# Mutating a nanobody against a Cellulomonadaceae HMA domain-containing protein

A loop leucine stands out at this site on the HMA domain-containing protein from Cellulomonadaceae: its backbone is open to hydrogen bonding, while its side chain borders a patch rich in valine and proline. The binder is a 113-residue nanobody (VHH).

Target sequence, possibly a single domain: MFRSVAGGTPGGRSQGRVVGEPRSARPYAHPVPSYRVRVVPGVLHRGVDPAAVLPAAIEAAGERTTVEAGTVEVVRGEPRITVRYEALDDQTASDVGRAVVARVGELVVVETSRVTRRSGARWYPMR

Starting nanobody: DVQLVESGGGLVQPGGSLRLSCAASESIARFVLLAWYRQGPGEQRELVAVIVLAIVIEYADSVKGRFTISRDNAKNMVYLLMSNLRPEDTAVYYCNRGSRDPWGQGTQVTVSS

Modelled complex:
């Protein structure tokens, strides 16, 4: 499996040895849910620089919310663009995902897209 | 509807070098993914090298440091530069832009003492 990470992650969280993550998720009374939009891109539109696609996806999400990460991967021969971001609820998360898909679609043919919500270590379809 | 034609294979001694070429019938500037695969005798086809969105270049562990994938948009070509070849690199090599395209005929690389 091949991939790389282009970071748009906001500041981290600091913690001790109790969990695998830093504890710097901050003084929130309740954690903000994490969501992920995943896009399978097809053909680039004419004249588009392929290197611009991931930054554009990250920017589209970042205009609306906190972006945790953006990556490009290849899984079983299929390219995937993933942007992970925060949202307070499923509706807001869907709106962010739609904006990312729309922006990416200005640059490539979008073959498929999907928004999922994190629960524990797993990602679930919304609804 | 996009045709990718592989060439440049041949017989080479261990330690030798070859450059494989992939000619595309359409502009490769529009391809999100460009990859080389290979299939050895009695083996499944495996991914060797890939470029995705000009951001990610990855190699199979077995070829890292020896193989280099590249593209030349002006010539509409994708290349695989193979150096320090080993007998286990013997395979038919295929250029592809994803699992959706039909496979071409490939180009045979034989590394034999």
């Amino acid at each position: 499996m091949f991939r790389s990470v282009a970071g748009g992650t906001p500041g981290g969280r600091s913690q001790g040895r109790v969990v695998g993550e830093p504890r710097s998720a901050r003084p929130y009374a309740h954690p903000v849910p994490s969501y992920r939009v995943r896009v399978v891109p097809g053909v680039l539109h004419r004249g588009v620089d392929p290197a611009a696609v991931l930054p554009a996806a990250i920017e589209a999400a970042g205009e609306r919310t906190t972006v945790e990460a953006g990556t490009v991967e290849v899984v079983r021969g299929e390219p995937r663009i993933t942007v992970r971001y925060e949202a307070l609820d499923d509706q807001t998360a869907s709106d962010v995902g739609r904006a990312v898909v729309a922006r990416v679609g200005e640059l490539v043919v979008v073959e498929t897209s999907r928004v999922t919500r994190r629960s524990g270590a797993r990602w679930y379809p919304m609804r | 509807d996009v045709q990718l034609v592989e060439s440049g294979g041949g017989l080479v001694q261990p330690g030798g070098s070859l450059r494989l070429s992939c000619a595309a019938s359409e502009s490769i500037a529009r391809f999100v993914l460009l990859a080389w695969y290979r299939q050895g005798p009695g083996e499944q086809r495996e991914l060797v090298a890939v470029i995705v969105l000009a951001i990610v270049i990855e190699y199979a562990d077995s070829v890292k440091g020896r193989f280099t994938i590249s593209r030349d948009n002006a010539k509409n070509m994708v290349y695989l530069l193979m150096s320090n070849l080993r007998p286990e690199d013997t395979a038919v090599y295929y250029c592809n832009r994803g699992s959706r395209d039909p496979w071409g005929q490939g180009t045979q690389v034989t590394v034999s003492s």

Every structure and outcome here is computed, and no binding has been measured. Numbering is sequential along each chain, not an antibody scheme. All mutations are in the nanobody, and each mutant is compared with the parent sequence, the best design up to that point.

## R30N+L34I+V52I+V56K

In CDR1, R30 packs against target V43 and hydrogen-bonds to the target's L44 backbone, while L34 has no stable contact. In CDR2, V52 and V56 touch target V72, and V52 also meets target V74. The mutant ranks about level with the parent sequence, which stays. N30 loses the hydrogen bonds, I52 adds target E73, and K56 bonds to the target's V72 backbone, so gains and losses may cancel.

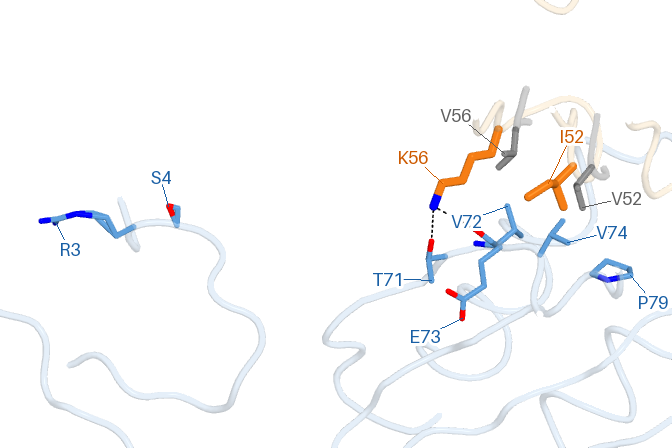
V52I and V56K near target V72, E73 and V74, with old side chains gray, new ones orange and target residues blue. In every panel, a dashed line is a polar contact in that particular model; the description keeps to bonds found in a majority of the models.

## V56F+S99R

V56 rests on target V72, and S99 in CDR3 has no lasting partner. Predicted binding is far stronger, making this the parent sequence. F56 spans target L54 and V72, and R99 forms salt bridges with target E78 and E111. Added hydrophobic burial and charge pairing could both contribute.

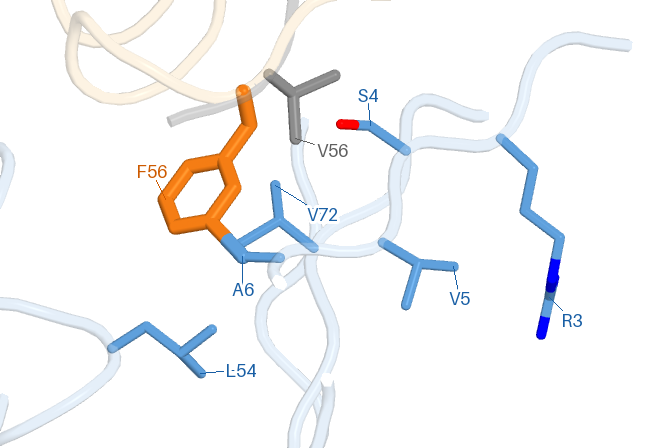
V56F beside target L54 and V72.

## R30T+V32I+F56W+Y59D

R30 bonds to target L44, V32 contacts target P41 and P79, F56 covers target L54 and V72, and Y59 grazes target F2. The modelled interface deteriorates sharply, and the mutant is dropped. T30 keeps only the backbone-to-backbone bond, and although I32 reaches further, W56 has no stable contact. Tryptophan may be too large for the phenylalanine's place.

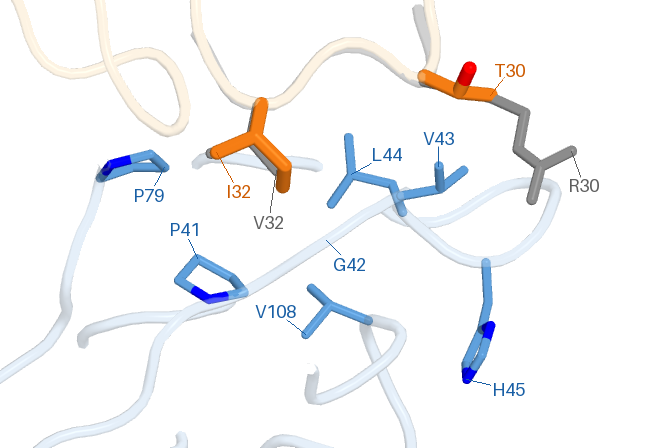
V32I and R30T along target P41 to H45, with P79.

## F56I+R99D

F56 lies against target L54 and V72, and R99 pairs with target E78 and E111. This mutant ranks far worse and is discarded. I56 misses target L54, and D99 forms no salt bridge. An acidic side chain is probably unwelcome near these glutamates, though the packing loss may also count.

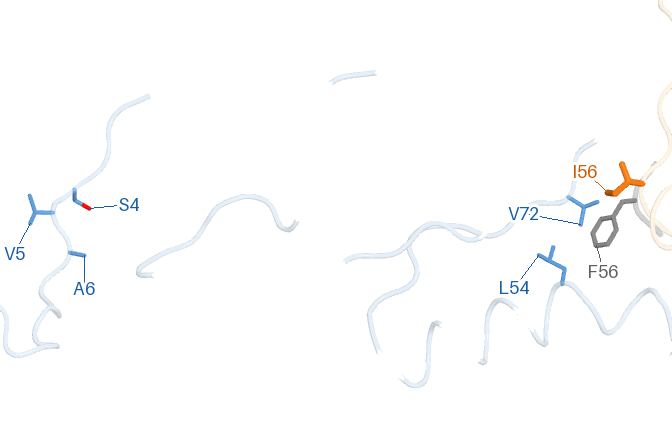
F56I with target L54 and V72.

## V32F+V52L

V32 touches target P41 and P79, and V52 touches target V72. Predicted binding is weaker, so both valines remain. F32 adds target L44 and I81 and L52 adds target E73, but the nanobody shifts and its L53 leaves target I81. The extra bulk may displace existing packing.

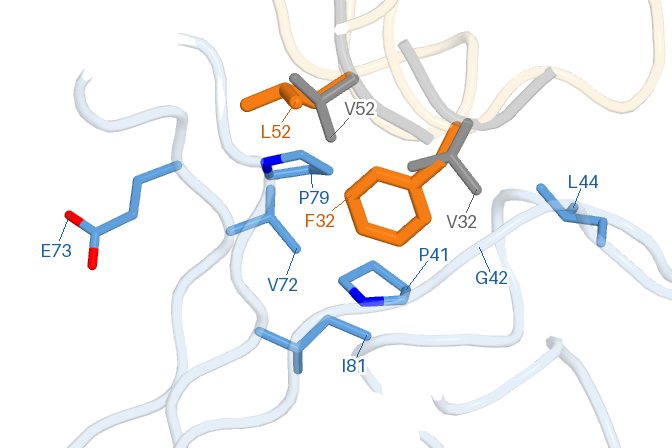
V32F and V52L among target P41, L44, V72, E73 and I81.

## A29K+V50L

A29 brushes target L44, and V50 sits against target V74. The pair is predicted to impair binding and is not kept. K29 makes only glancing contact, L50 still meets target V74, and the binder's R100 gains a salt bridge to target E111. These contacts do not explain the decline.

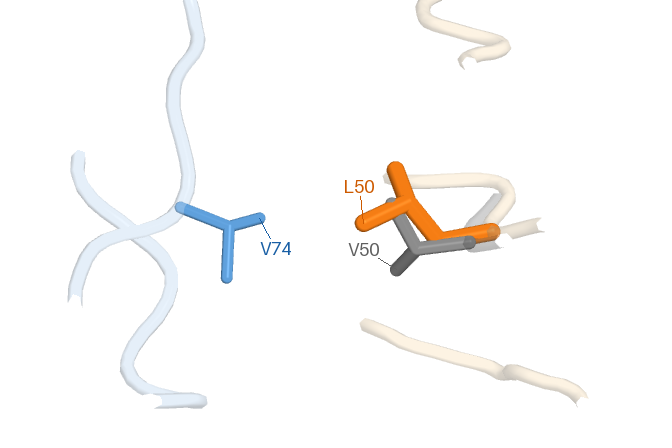
V50L next to target V74.

## F31W+V52I

F31 skims target L44, and V52 contacts target V72. The modelled interface improves, and both mutations enter the parent sequence. W31 stays marginal, whereas I52 extends along target V72, E73 and V74. That broader packing is a plausible cause, although V52I brought no net gain when combined with other mutations earlier.

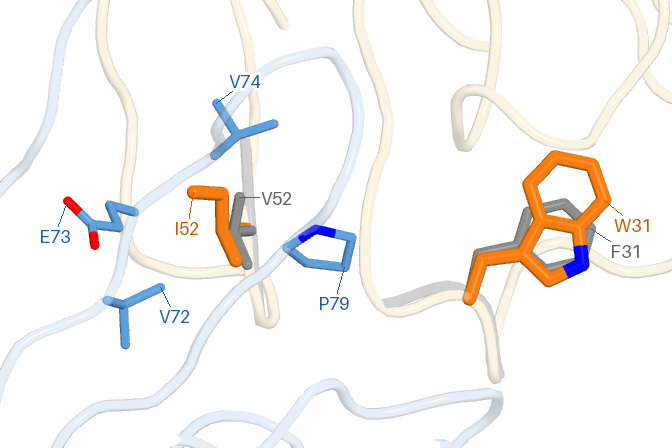
V52I and F31W, with target V72, E73, V74 and P79.

## V50M+A54W

V50 contacts target F2 and V74, and A54 contacts target P50. The mutant ranks worse, leaving the parent sequence unchanged. M50 trades target F2 for V5, and W54 finds no partner beyond target P50. Larger side chains seem to buy little here.

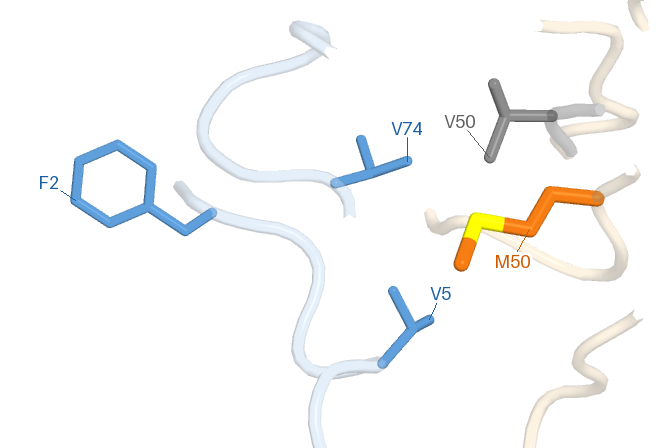
V50M with target F2, V5 and V74.

## V32Y+E58M+R99D+R100F

V32 meets target P41 and P79, and E58 meets target F2 and R3. R99 engages target R76, G77 and E78, while R100 pairs with target E111. Predicted binding is much weaker, and the mutant is set aside. It cannot be placed reliably on the target. Removing both arginines that face glutamates is a likely contributor.

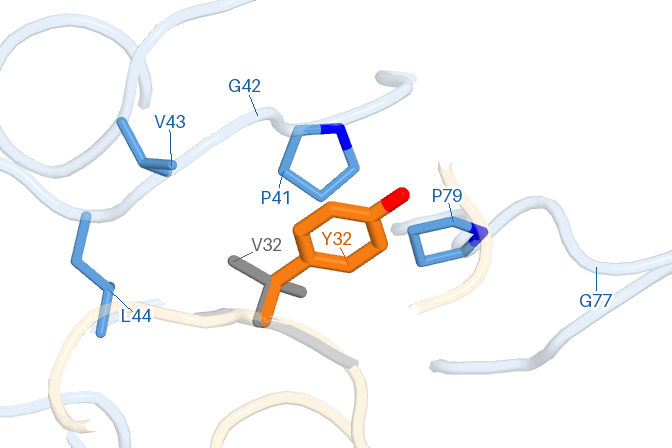
V32Y near target P41, L44 and P79, with the mutant superposed on the parent's pose.

## R30D+L53G+G98I+R99M

R30 bonds to target L44, and L53 nestles among target P50, V53, V72 and I81. G98 grazes target G77, and R99 pairs with target E78. The mutant ranks far worse and goes no further. Its binding position is uncertain, perhaps because a hydrophobic anchor and a salt bridge disappear together.

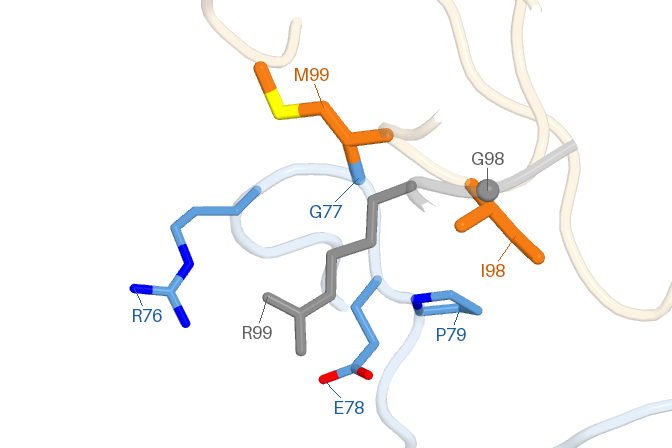
R99M and G98I beside target R76, G77, E78 and P79.

## A29S+L33M+L34M+V50A

A29 lightly touches target L44, and L34 has no regular partner. L33 contacts target V74 and P79, and V50 contacts target F2 and V74. These mutations are predicted to improve binding and define the next parent sequence. M33 keeps the leucine's partners, while A50 only grazes target V74. The binder's framework L47 now packs against that valine, and its E58 bonds to the valine's backbone. A smaller residue 50 may allow this closer fit, consistent with the declines seen when it grew.

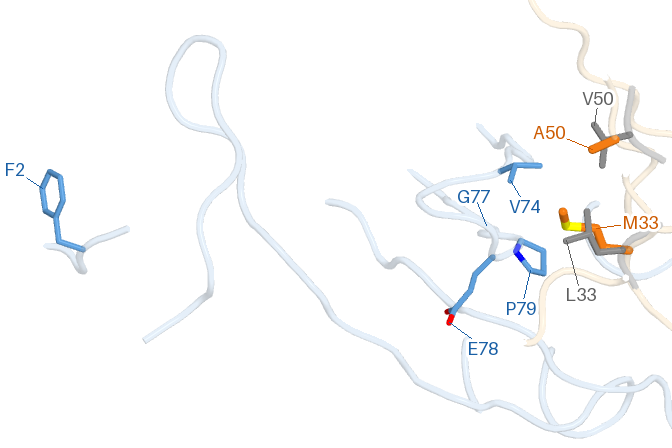
L33M and V50A around target F2, V74 and P79.

## I55Y+F56G

I55 touches target A51, and F56 covers target L54 and V72. The modelled interface deteriorates, so the parent sequence stands. G56 loses contact, and Y55 takes over both of its partners and reaches target R3. The tyrosine apparently compensates only in part.

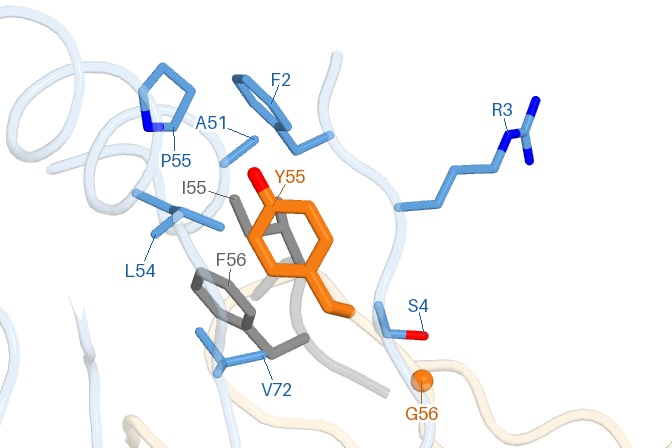
I55Y and F56G near target R3, A51, L54 and V72, with the parent superposed on the new pose.

## M33E+R99D

M33 lies on target V74 and P79, and R99 pairs with target E111. Predicted binding is far weaker, and neither mutation is retained. E33 loses target P79, and D99 merely brushes target R76 and G77. Both add negative charge near target E78, which probably compounds the lost salt bridge.

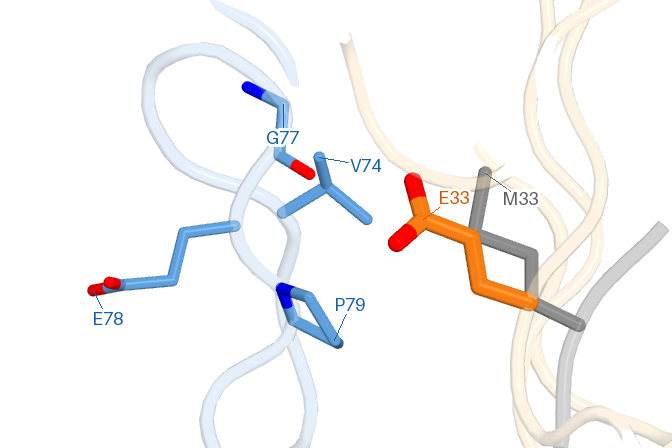
M33E with target V74, E78 and P79.

## L53Y+E58W

L53 sits among target P50, V53, V72 and I81, while E58 packs against and hydrogen-bonds to target V74. This mutant ranks much worse and is dropped. The pose shifts, with Y53 moving toward target P41, G42, L44 and V108. W58 loses the hydrogen bond, and the binder's M33 and L47 leave target V74. The large rings may pry the surfaces out of register.

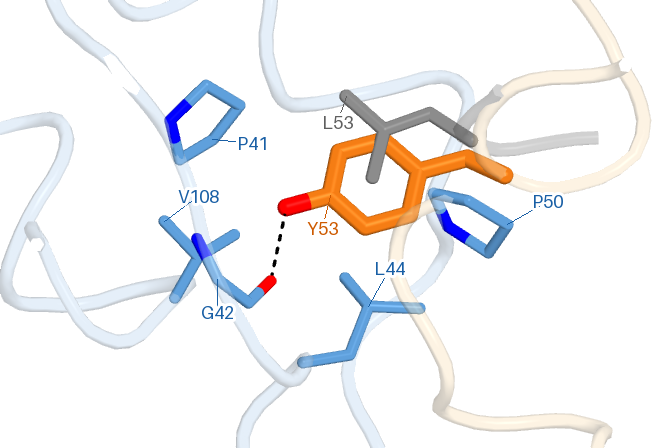
L53Y near target P41, G42, L44, P50 and V108, with the parent superposed on the new pose.

## V32T+A50L+I52D+G98N

V32 contacts target P41, V43 and P79, and I52 runs along target V72 to V74. A50 and G98 graze target V74 and G77, respectively. The set is predicted to impair binding severely and is discarded. No dependable pose emerges, plausibly because polar groups replace side chains on a hydrophobic surface.

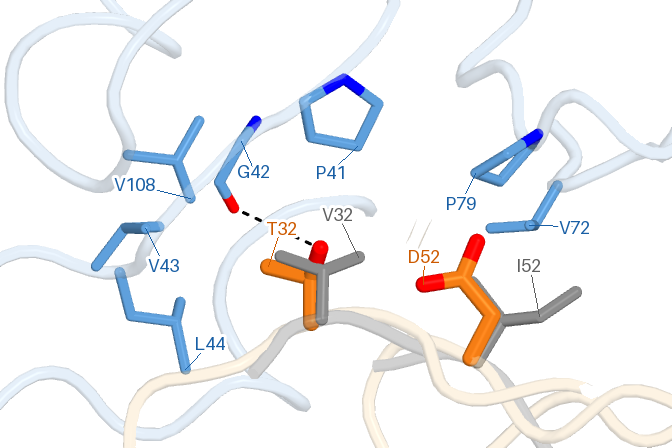
V32T and I52D among target P41, V43, V72 and P79.

## F56S+E58S+G98Q+R100Y

F56 covers target L54 and V72, E58 bonds to target V74, G98 skims target G77, and R100 has no consistent partner. The modelled interface deteriorates greatly, and the parent sequence is kept. S56 retains only target V72, S58 loses contact, and Q98 and Y100 add nothing firm. The serines are probably too short to replace what is lost.

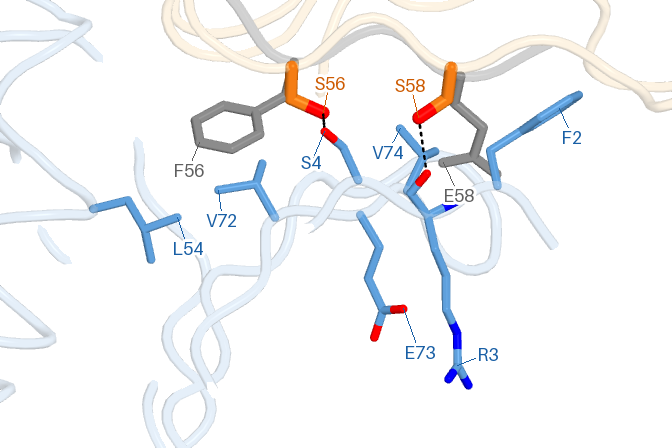
F56S and E58S near target L54, V72 and V74.

## R30K+R100H

R30 bonds to target L44 and packs against target R46, while R100 lacks a stable contact. Predicted binding is essentially unchanged, so the parent sequence stays. K30 keeps the backbone-to-backbone bond and touches target V43, and H100 meets target E78. Neither arginine appears indispensable.

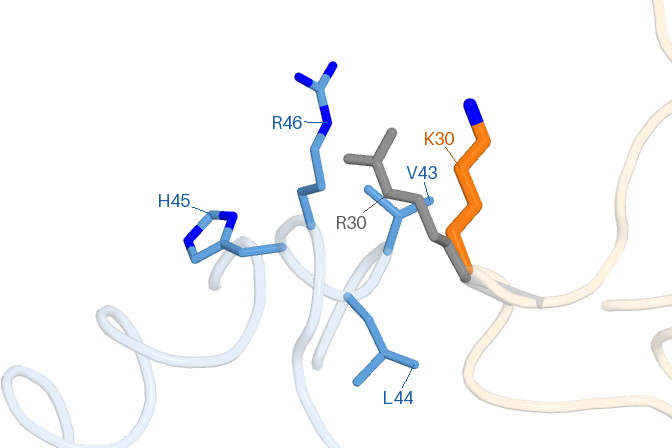
R30K beside target V43, L44, H45 and R46.

## R30H+L53I

R30 engages target L44 and R46, and L53 contacts target P50, V53, V72 and I81. The mutant ranks far worse and is not adopted. H30 keeps the backbone-to-backbone bond and I53 keeps all the leucine's partners, though the binder's V32 trades target P79 for G42. The contacts hardly explain so large a drop, but isoleucine's different branching may fit poorly.

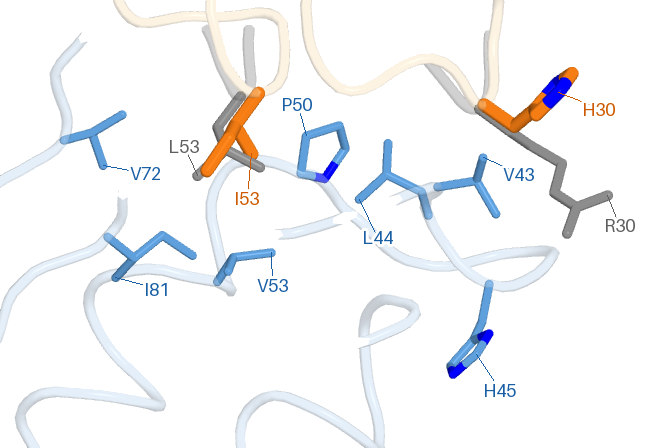
L53I and R30H with target V43, L44, P50, V53, V72 and I81.

## What this target wants from a binder

The best design carries A29S+F31W+L33M+L34M+V50A+V52I+V56F+S99R. It ranks far better than the start, and its interface is predicted with confidence.

Final nanobody: DVQLVESGGGLVQPGGSLRLSCAASESISRWVMMAWYRQGPGEQRELVAAIILAIFIEYADSVKGRFTISRDNAKNMVYLLMSNLRPEDTAVYYCNRGRRDPWGQGTQVTVSS

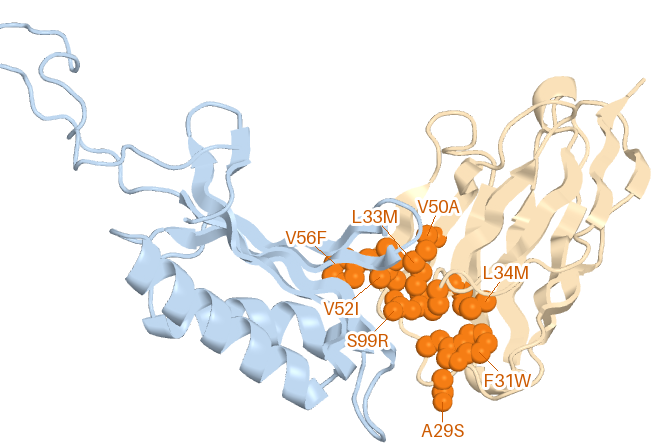
The final complex, with the target pale blue, the binder pale orange and side chains that differ from the start as orange spheres.

Because mutations were always combined, individual preferences remain inferences. The predictions favor a closely fitted hydrophobic center: binder L53 among target P50, V53, V72 and I81, binder F56 across target L54 and V72, and binder I52 along target V72 to V74. Binder V32 and M33 cover target P79 and its neighbors, while a small binder residue 50 appears to let binder L47 and E58 reach target V74.

At the edges, they favor arginine at binder position 99, facing target E78 or E111, and arginine or lysine at binder position 30, whose backbone bonds to target L44. They disfavor acidic residues at binder positions 33, 52 and 99, aromatic rings at 32, 53 and 54, a larger side chain at 50, and replacing the binder's L53 or F56, even with close chemical relatives.